User: How does this antibody Fv sit on its target, a Shewanella protein containing an antitoxin Xre/MbcA/ParS-like toxin-binding domain?

Target: MVIFMTTKDLSACDLLRKACDIYKGDRSLAESLFNSDVPALGNKKPNDLLGSPEGRQQVNELLNKMECGEFS

Starting design: VH: QVQLVQSGAEVKKPGASVKVSCKASGYNFLLKTLNWVRQAPGQGLEWMGEIHPIINITYYDEKFQGRVTMTRDTSISTAYMELSRLRSDDTAVYYCARSVPSSGGSLDYWGQGTTVTVSS VL: DIQMTQSPSFLSASVGDRVTITCRASQSIDSYLAWYQQKPEKAPKRLIYKASTLDSGVPSRFSGSGSGTEFTLTISSLQPEDFATYYCQQSYGREWTFGQGTKLEIK

Structure prediction before any mutation:
Amino acid sequence: MVIFMTTKDLSACDLLRKACDIYKGDRSLAESLFNSDVPALGNKKPNDLLGSPEGRQQVNELLNKMECGEFS
Amino acid sequence: QVQLVQSGAEVKKPGASVKVSCKASGYNFLLKTLNWVRQAPGQGLEWMGEIHPIINITYYDEKFQGRVTMTRDTSISTAYMELSRLRSDDTAVYYCARSVPSSGGSLDYWGQGTTVTVSS
Amino acid sequence: DIQMTQSPSFLSASVGDRVTITCRASQSIDSYLAWYQQKPEKAPKRLIYKASTLDSGVPSRFSGSGSGTEFTLTISSLQPEDFATYYCQQSYGREWTFGQGTKLEIK
């Protein structure tokens, strides 16, 4: 059934920690992000996506985009 | 290309307020932090504060607390800085500038600046 | 509030010279330090971020070094277009601060 495994699947805790790092350790900002409707996530909250591997991957991709400069 | 385009020059009297706009293009406005920096004539650069558009949260330098308000309108990718109770020593060029975490909080793109003159 | 002190405040040099500008922080800022160049009536332009990372499109004659409390910007062979004011900026603290600037004039 599963043809291959993903090489990276961050937990909800890992994703929150990653967001904290983006905000220089400010956990309250990271939590506010996770409880905000985000257009890049189809106006869903990151918190509402943490229950599935697919949702966690979407959140991780958002955080990667927030962290990077502009290579498009 | 990333661009930050600011509103035009303003002349104000002491006690008034000014609101400067900064329209962003060429990147996802919600995903990067915007900062406001000012520079008085012949002087250095002074950071005023930041806004995180995705969560609409602001941090202000202590010296501007109570006088500055930073806002944004995500539908038009525009940030605003309003400074109230203007004094003559608020005469400066006001810049918006973008920051990203991967650059450690440095300011990678800057608006062209908006001159605000406060005189009686 | 983290104070940033640049030295010298004014510098006069000839084309081809090696120029060094120093920035000192009142407390450790790790490597959260950037350098900017500003020409008259223009917005600042980032040269270096994270103390030593050269920004895209910046000539290789510019380099940055340091960590903790002492940082340097070096121009290895000064060119006529390098006439400008240079600023350091820390982003370690919650409130960010700039050095007072170094005005570089070409002899």

Advisor: All structures and binding outcomes here are computed, not measured. Numbering runs sequentially along each chain; H: and L: mark the antibody's heavy and light chains, and target residues have no prefix.

The heavy chain makes most of the contacts. Its first binding loop, CDR-H1, meets Pro39, Lys65, Met66 and Cys68. CDR-H2 covers a largely hydrophobic patch including Tyr23, Leu29 and Leu33, while CDR-H3 reaches Ile22, Glu67, Gly69 and Glu70. In CDR-L3, L:Arg94 forms a salt bridge with Asp26, and L:Trp96 rests against Lys24.

User: H:Ile54 touches Leu33, Val38 and Met66. How does H:isoleucine 54 to phenylalanine rank against the start?

Advisor: Below it in predicted binding, with no reliable placement on the target. The ring is hydrophobic too, but may be too bulky here. The start remains the working design.

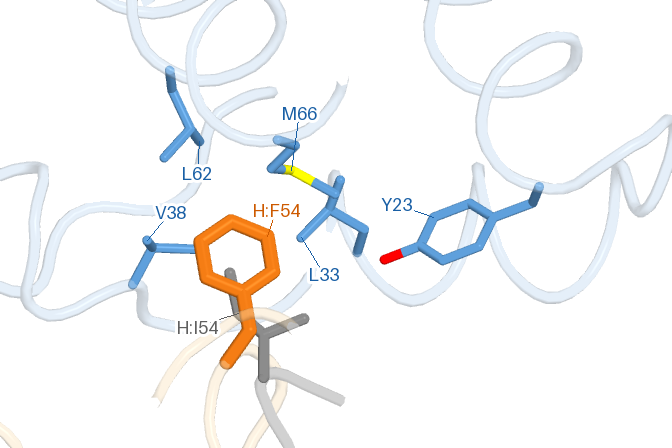
H:isoleucine 54 to phenylalanine near Leu33, Val38 and Met66, with the old side chain gray, the new orange and target residues blue. In every panel, a dashed line is a polar contact in that particular model; some don't hold up in repeat predictions, and the text doesn't count them.

User: H:Ile55 touches Leu33, while H:Tyr59 and H:Tyr109 have no lasting contacts. Would a mutant combining H:isoleucine 55 to glutamate, H:tyrosine 59 to glutamate and H:tyrosine 109 to proline beat the working design?

Advisor: Probably not; it is predicted to fall short, and its position is uncertain. Charge beside a leucine or proline's backbone constraint could be responsible, but the effects cannot be separated.

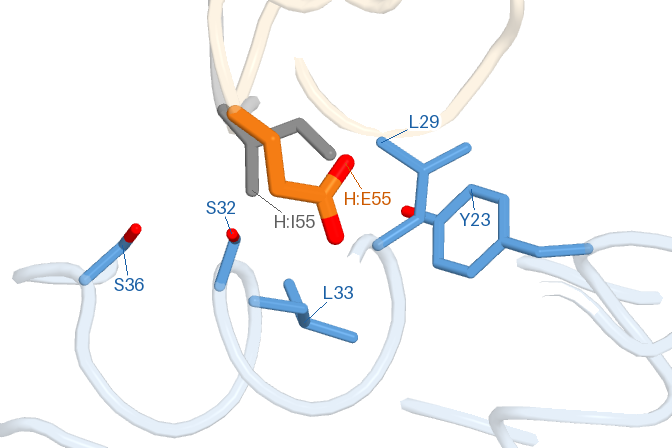
H:isoleucine 55 to glutamate, overlaid on the earlier pose near Leu29 and Leu33.

User: H:Leu31 lies against Lys65 and Met66. Does H:leucine 31 to glutamine improve recognition?

Advisor: No, predicted recognition worsens, and no clear binding arrangement emerges. A polar amide probably suits methionine and lysine's hydrocarbon stem less well.

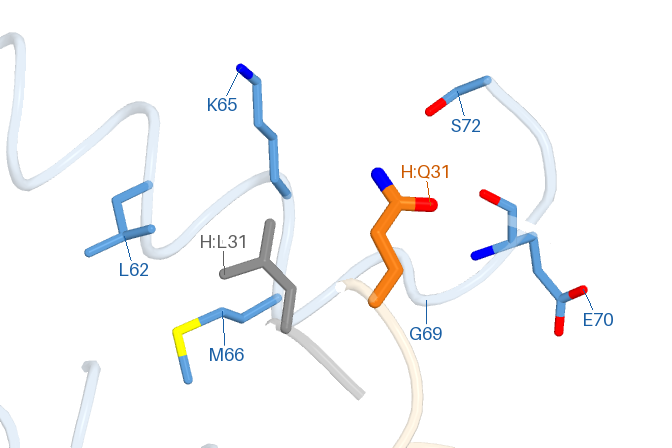
H:leucine 31 to glutamine beside Leu62, Lys65 and Met66.

User: L:Ser91, in CDR-L3, has no consistent target contact. Does L:serine 91 to lysine make the antibody bind better?

Advisor: No, it is expected to bind worse. Without a dependable model of the complex, contacts cannot explain why.

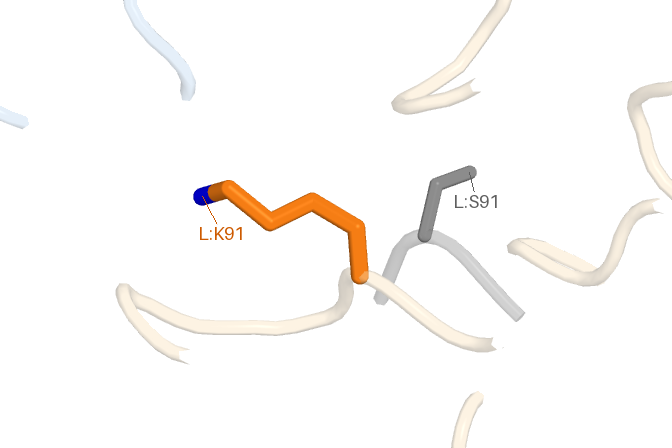
L:serine 91 to lysine, with no target residue close enough to show.

User: Back at the contact with Lys65 and Met66, could H:leucine 31 to valine weaken the interaction?

Advisor: Yes, weakening is predicted, and the docking is uncertain. Valine is nonpolar but shorter, suggesting that this site needs reach as well.

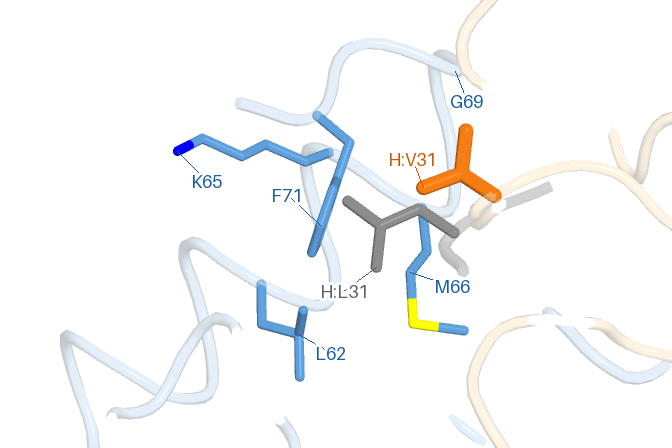
H:leucine 31 to valine near Leu62, Lys65 and Met66.

User: H:Lys32 hydrogen-bonds to the backbone of Lys65 and Cys68. Where does H:lysine 32 to leucine rank?

Advisor: About level with the working design in predicted binding. Leucine rests against Met66 and Gly69, while H:Ile55 gains Tyr23 and H:Ser102 gains Cys68. This packing may offset the lost hydrogen bonds. The lysine stays.

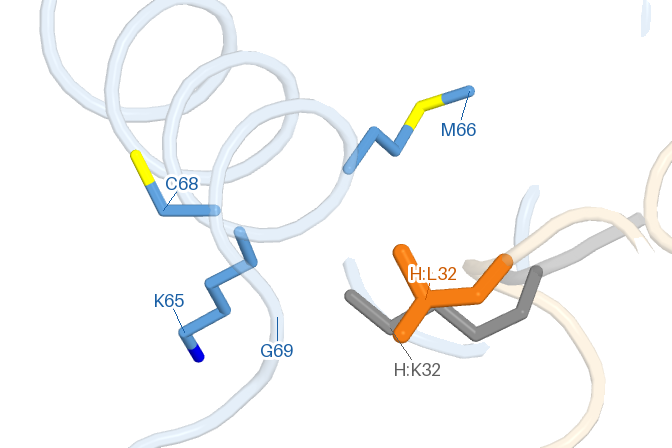
H:lysine 32 to leucine among Lys65, Met66, Cys68 and Gly69.

User: H:Thr58, in CDR-H2, has no regular target partner. If built, would H:threonine 58 to serine beat the working design?

Advisor: Most likely, and by a large predicted margin, so it is carried forward. Serine has no regular partner either. Elsewhere, H:Ile55 gains Tyr23, H:Val100 gains Glu70, and H:Ser102 switches its backbone-to-backbone hydrogen bond from Glu67 to Ile22. H:Ile54 loses Val38, and H:Pro101 loses Glu67. Removing a methyl group may let the loops settle differently, though the contacts do not clearly explain so large a gain.

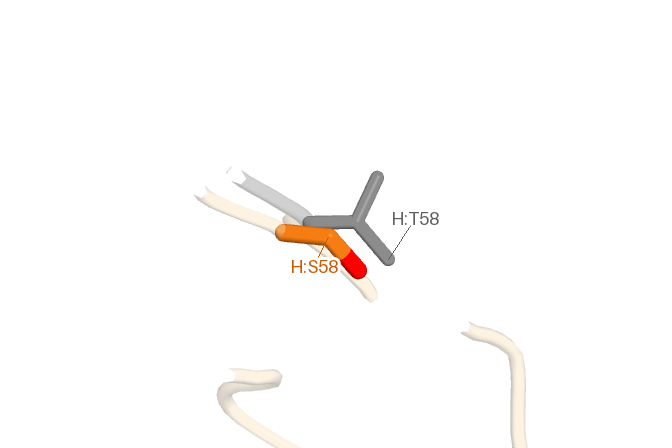
H:threonine 58 to serine, with no target residue near enough to draw.

User: In CDR-H3, H:Pro101 now nestles against Ile22, Tyr23 and Met66. Does H:proline 101 to tryptophan improve recognition?

Advisor: No, modelled recognition worsens sharply, leaving no convincing complex. Proline's compact ring probably fits this spot and shapes the loop in a way tryptophan cannot.

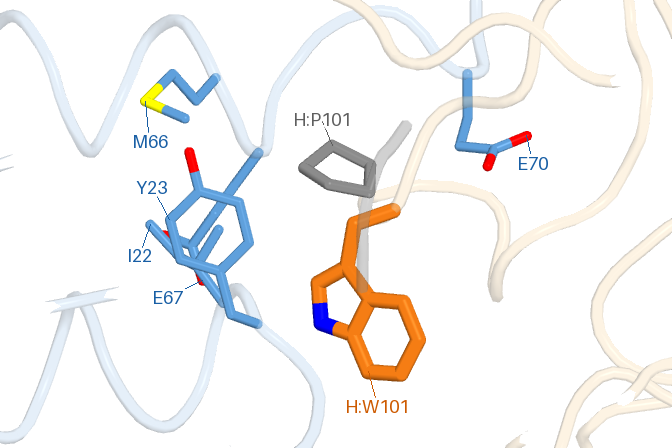
H:proline 101 to tryptophan, overlaid on the earlier pose near Ile22, Tyr23 and Met66.

User: Does H:leucine 31 to isoleucine, at the Lys65 and Met66 contact, increase binding?

Advisor: No, predicted binding falls, although isoleucine touches both residues. H:Arg98 gains a salt bridge with Glu70, H:Val100 moves from Glu70 to Cys68 and Gly69, and H:Ser102 loses Ile22. With size and hydrophobicity preserved, the position of the branch seems to matter.

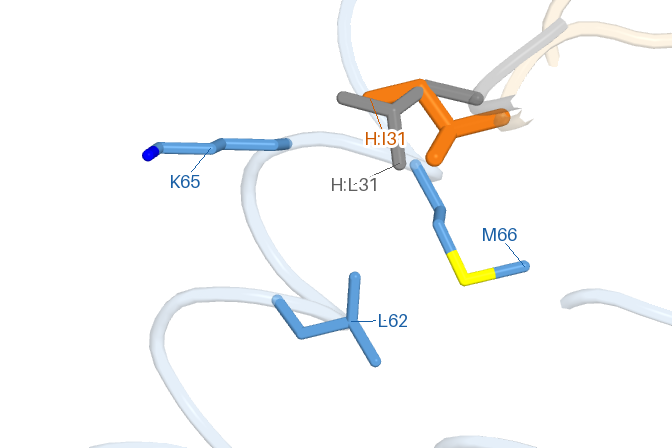
H:leucine 31 to isoleucine beside Leu62, Lys65 and Met66.

User: H:Asn28, in CDR-H1, makes no persistent contact. Could H:asparagine 28 to aspartate weaken the interaction?

Advisor: Unlikely; it is predicted to strengthen it, and it joins the working design. Aspartate only grazes Ala40, while H:Tyr59 gains Leu29 and H:Val100 loses Glu70. No salt bridge appears for the new charge, so the benefit may be indirect.

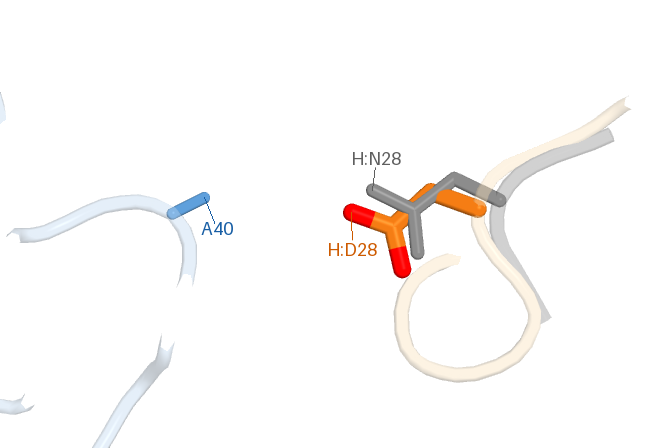
H:asparagine 28 to aspartate near Ala40.

User: H:Leu31 still meets Lys65 and Met66; H:Ile55 touches Tyr23, Leu29, Ser32 and Leu33; and L:Thr53, in CDR-L2, has no stable contact. How do H:leucine 31 to lysine, H:isoleucine 55 to leucine and L:threonine 53 to isoleucine rank together?

Advisor: Far below the working design in predicted binding, with no trustworthy placement. Losing H:Leu31 is a plausible cause given its sensitivity, but the other substitutions may contribute.

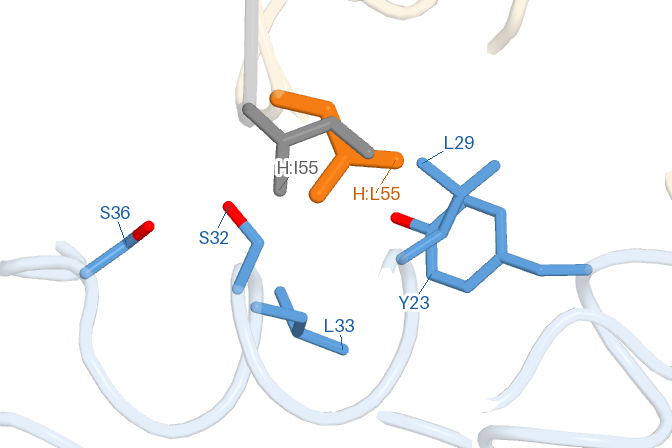
H:isoleucine 55 to leucine, overlaid on the earlier pose near Tyr23, Leu29 and Leu33.

User: Would H:leucine 31 to glycine, removing the side chain against Lys65 and Met66, beat the working design?

Advisor: Probably not; it is predicted to fall far short, and its binding position is unresolved. Glycine likely leaves a gap and loosens the loop.

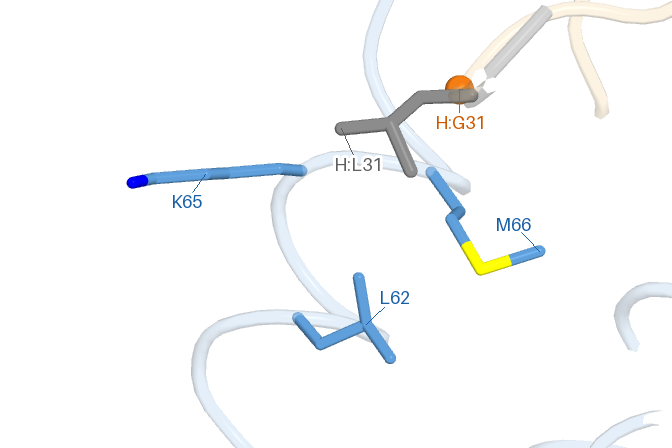
H:leucine 31 to glycine near Leu62, Lys65 and Met66.

User: H:Gly105, in CDR-H3, just brushes Glu70. Does H:glycine 105 to tyrosine improve recognition?

Advisor: Yes, computed recognition improves, and the substitution is kept. Tyrosine hydrogen-bonds to the backbone of Asp21 and Ile22 and lies against Lys24. H:Ser102 returns its backbone bond from Ile22 to Glu67, H:Pro101 regains Glu67, and H:Val100 gains Gly69. The new ring and hydroxyl plausibly help outweigh a lost salt bridge between H:Glu50 and Lys24.

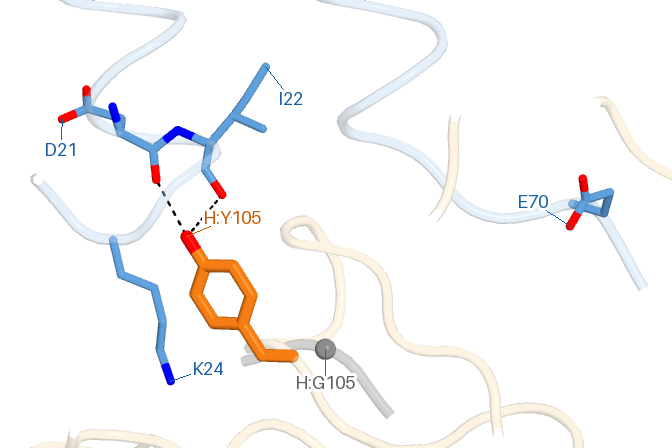
H:glycine 105 to tyrosine with Asp21, Ile22, Lys24 and Glu70.

User: H:His52 touches Tyr23, H:Ser103 has no lasting partner, and L:Trp96 now only skims Lys24. Does combining H:histidine 52 to phenylalanine, H:serine 103 to glutamine and L:tryptophan 96 to aspartate improve binding?

Advisor: Yes, predicted binding goes up, and all three are carried forward. H:Phe52 spans Tyr23 and Leu29, H:Gln103 grazes Gly69, and L:Asp96 forms a salt bridge with Lys24. Broader hydrophobic packing and charge pairing are both plausible reasons, but no substitution can be credited alone.

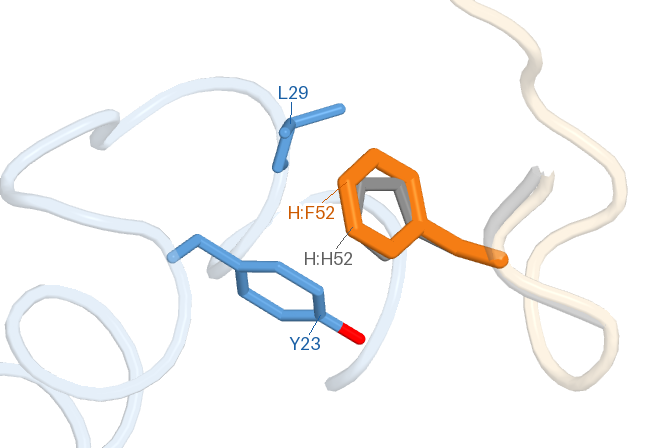
H:histidine 52 to phenylalanine beside Tyr23 and Leu29.

User: H:Asp108, in CDR-H3, lacks a consistent target contact. Could H:aspartate 108 to asparagine weaken the interaction?

Advisor: Unlikely; it is expected to stay similar. Asparagine also lacks a partner, suggesting this charge matters little. H:Ile54 gains Met66 and L:Arg94 hydrogen-bonds to the Tyr23 backbone, while H:Leu31 loses Leu62. The aspartate stays.

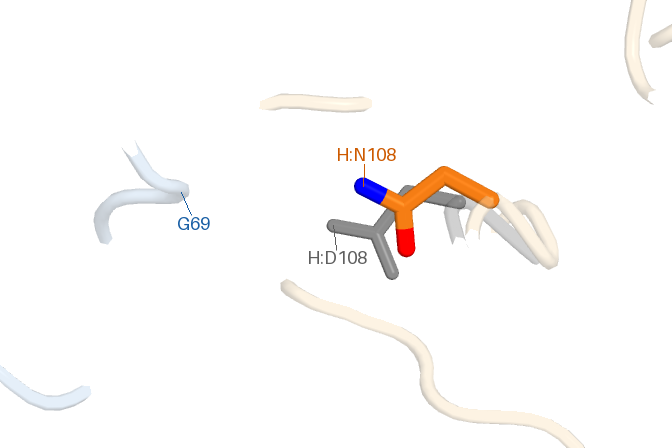
H:aspartate 108 to asparagine, shown with Gly69.

User: H:Tyr59 hydrogen-bonds to Asp26 and touches Leu29, H:Arg98 brushes Gly69, and H:Pro101 meets Ile22 and Glu67. Where does a mutant with H:tyrosine 59 to asparagine, H:arginine 98 to leucine and H:proline 101 to tryptophan rank?

Advisor: Far below the working design in predicted binding. H:Asn59 and H:Leu98 hold no steady contacts, and H:Lys32 trades its hydrogen bonds for packing against Gly69. H:Trp101 keeps proline's partners and bonds to the Asp21 backbone, yet remains suspect because it fares badly alone. Losing the tyrosine's contacts may also hurt.

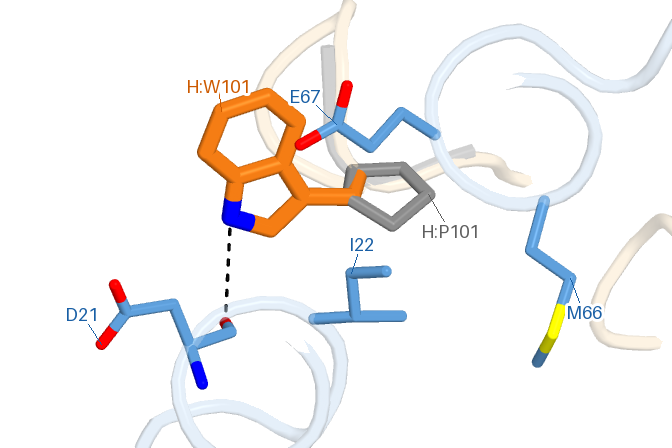
H:proline 101 to tryptophan among Asp21, Ile22, Met66 and Glu67.

User: Which design is best overall?

Advisor: The predictions favor this one: VH: QVQLVQSGAEVKKPGASVKVSCKASGYDFLLKTLNWVRQAPGQGLEWMGEIFPIINISYYDEKFQGRVTMTRDTSISTAYMELSRLRSDDTAVYYCARSVPSQGYSLDYWGQGTTVTVSS VL: DIQMTQSPSFLSASVGDRVTITCRASQSIDSYLAWYQQKPEKAPKRLIYKASTLDSGVPSRFSGSGSGTEFTLTISSLQPEDFATYYCQQSYGREDTFGQGTKLEIK

It carries H:Asp28, H:Phe52, H:Ser58, H:Gln103, H:Tyr105 and L:Asp96. Its predicted binding is far better than the start's, and its interface is modelled with confidence.

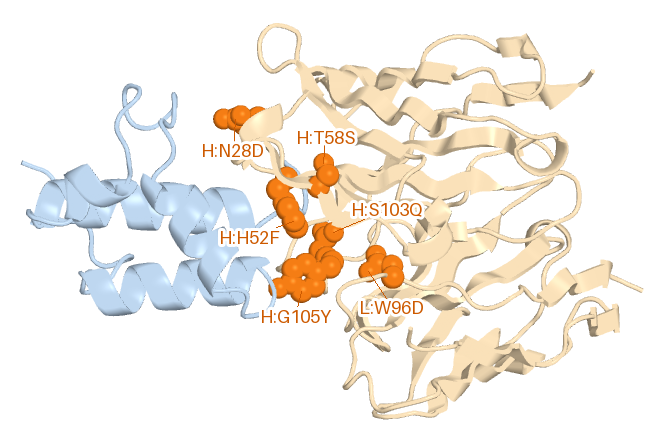
The final complex, with the target pale blue, the binder pale orange and changed side chains as orange spheres.

User: What does this target want from a binder?

Advisor: The predictions favor closely fitted nonpolar side chains: H:Leu31 against Leu62, Lys65 and Met66, compact H:Pro101 against Ile22 and Glu67, and H:Phe52, H:Ile54, H:Ile55 and H:Ile57 over the patch around Tyr23, Leu29 and Leu33.

Around these, the favored design hydrogen-bonds to the target's backbone through H:Lys32, H:Ser102 and H:Tyr105, although leucine does about as well as that lysine. L:Asp96 and L:Arg94 offer opposite charges to Lys24 and Asp26, and H:Tyr59 also bonds to Asp26. H:Ser58 and H:Asp28 are favored despite little direct contact.

The predictions argue against replacing H:Leu31, even with similar residues, putting bulky aromatics in place of H:Ile54 or H:Pro101, and exchanging L:Ser91 for lysine.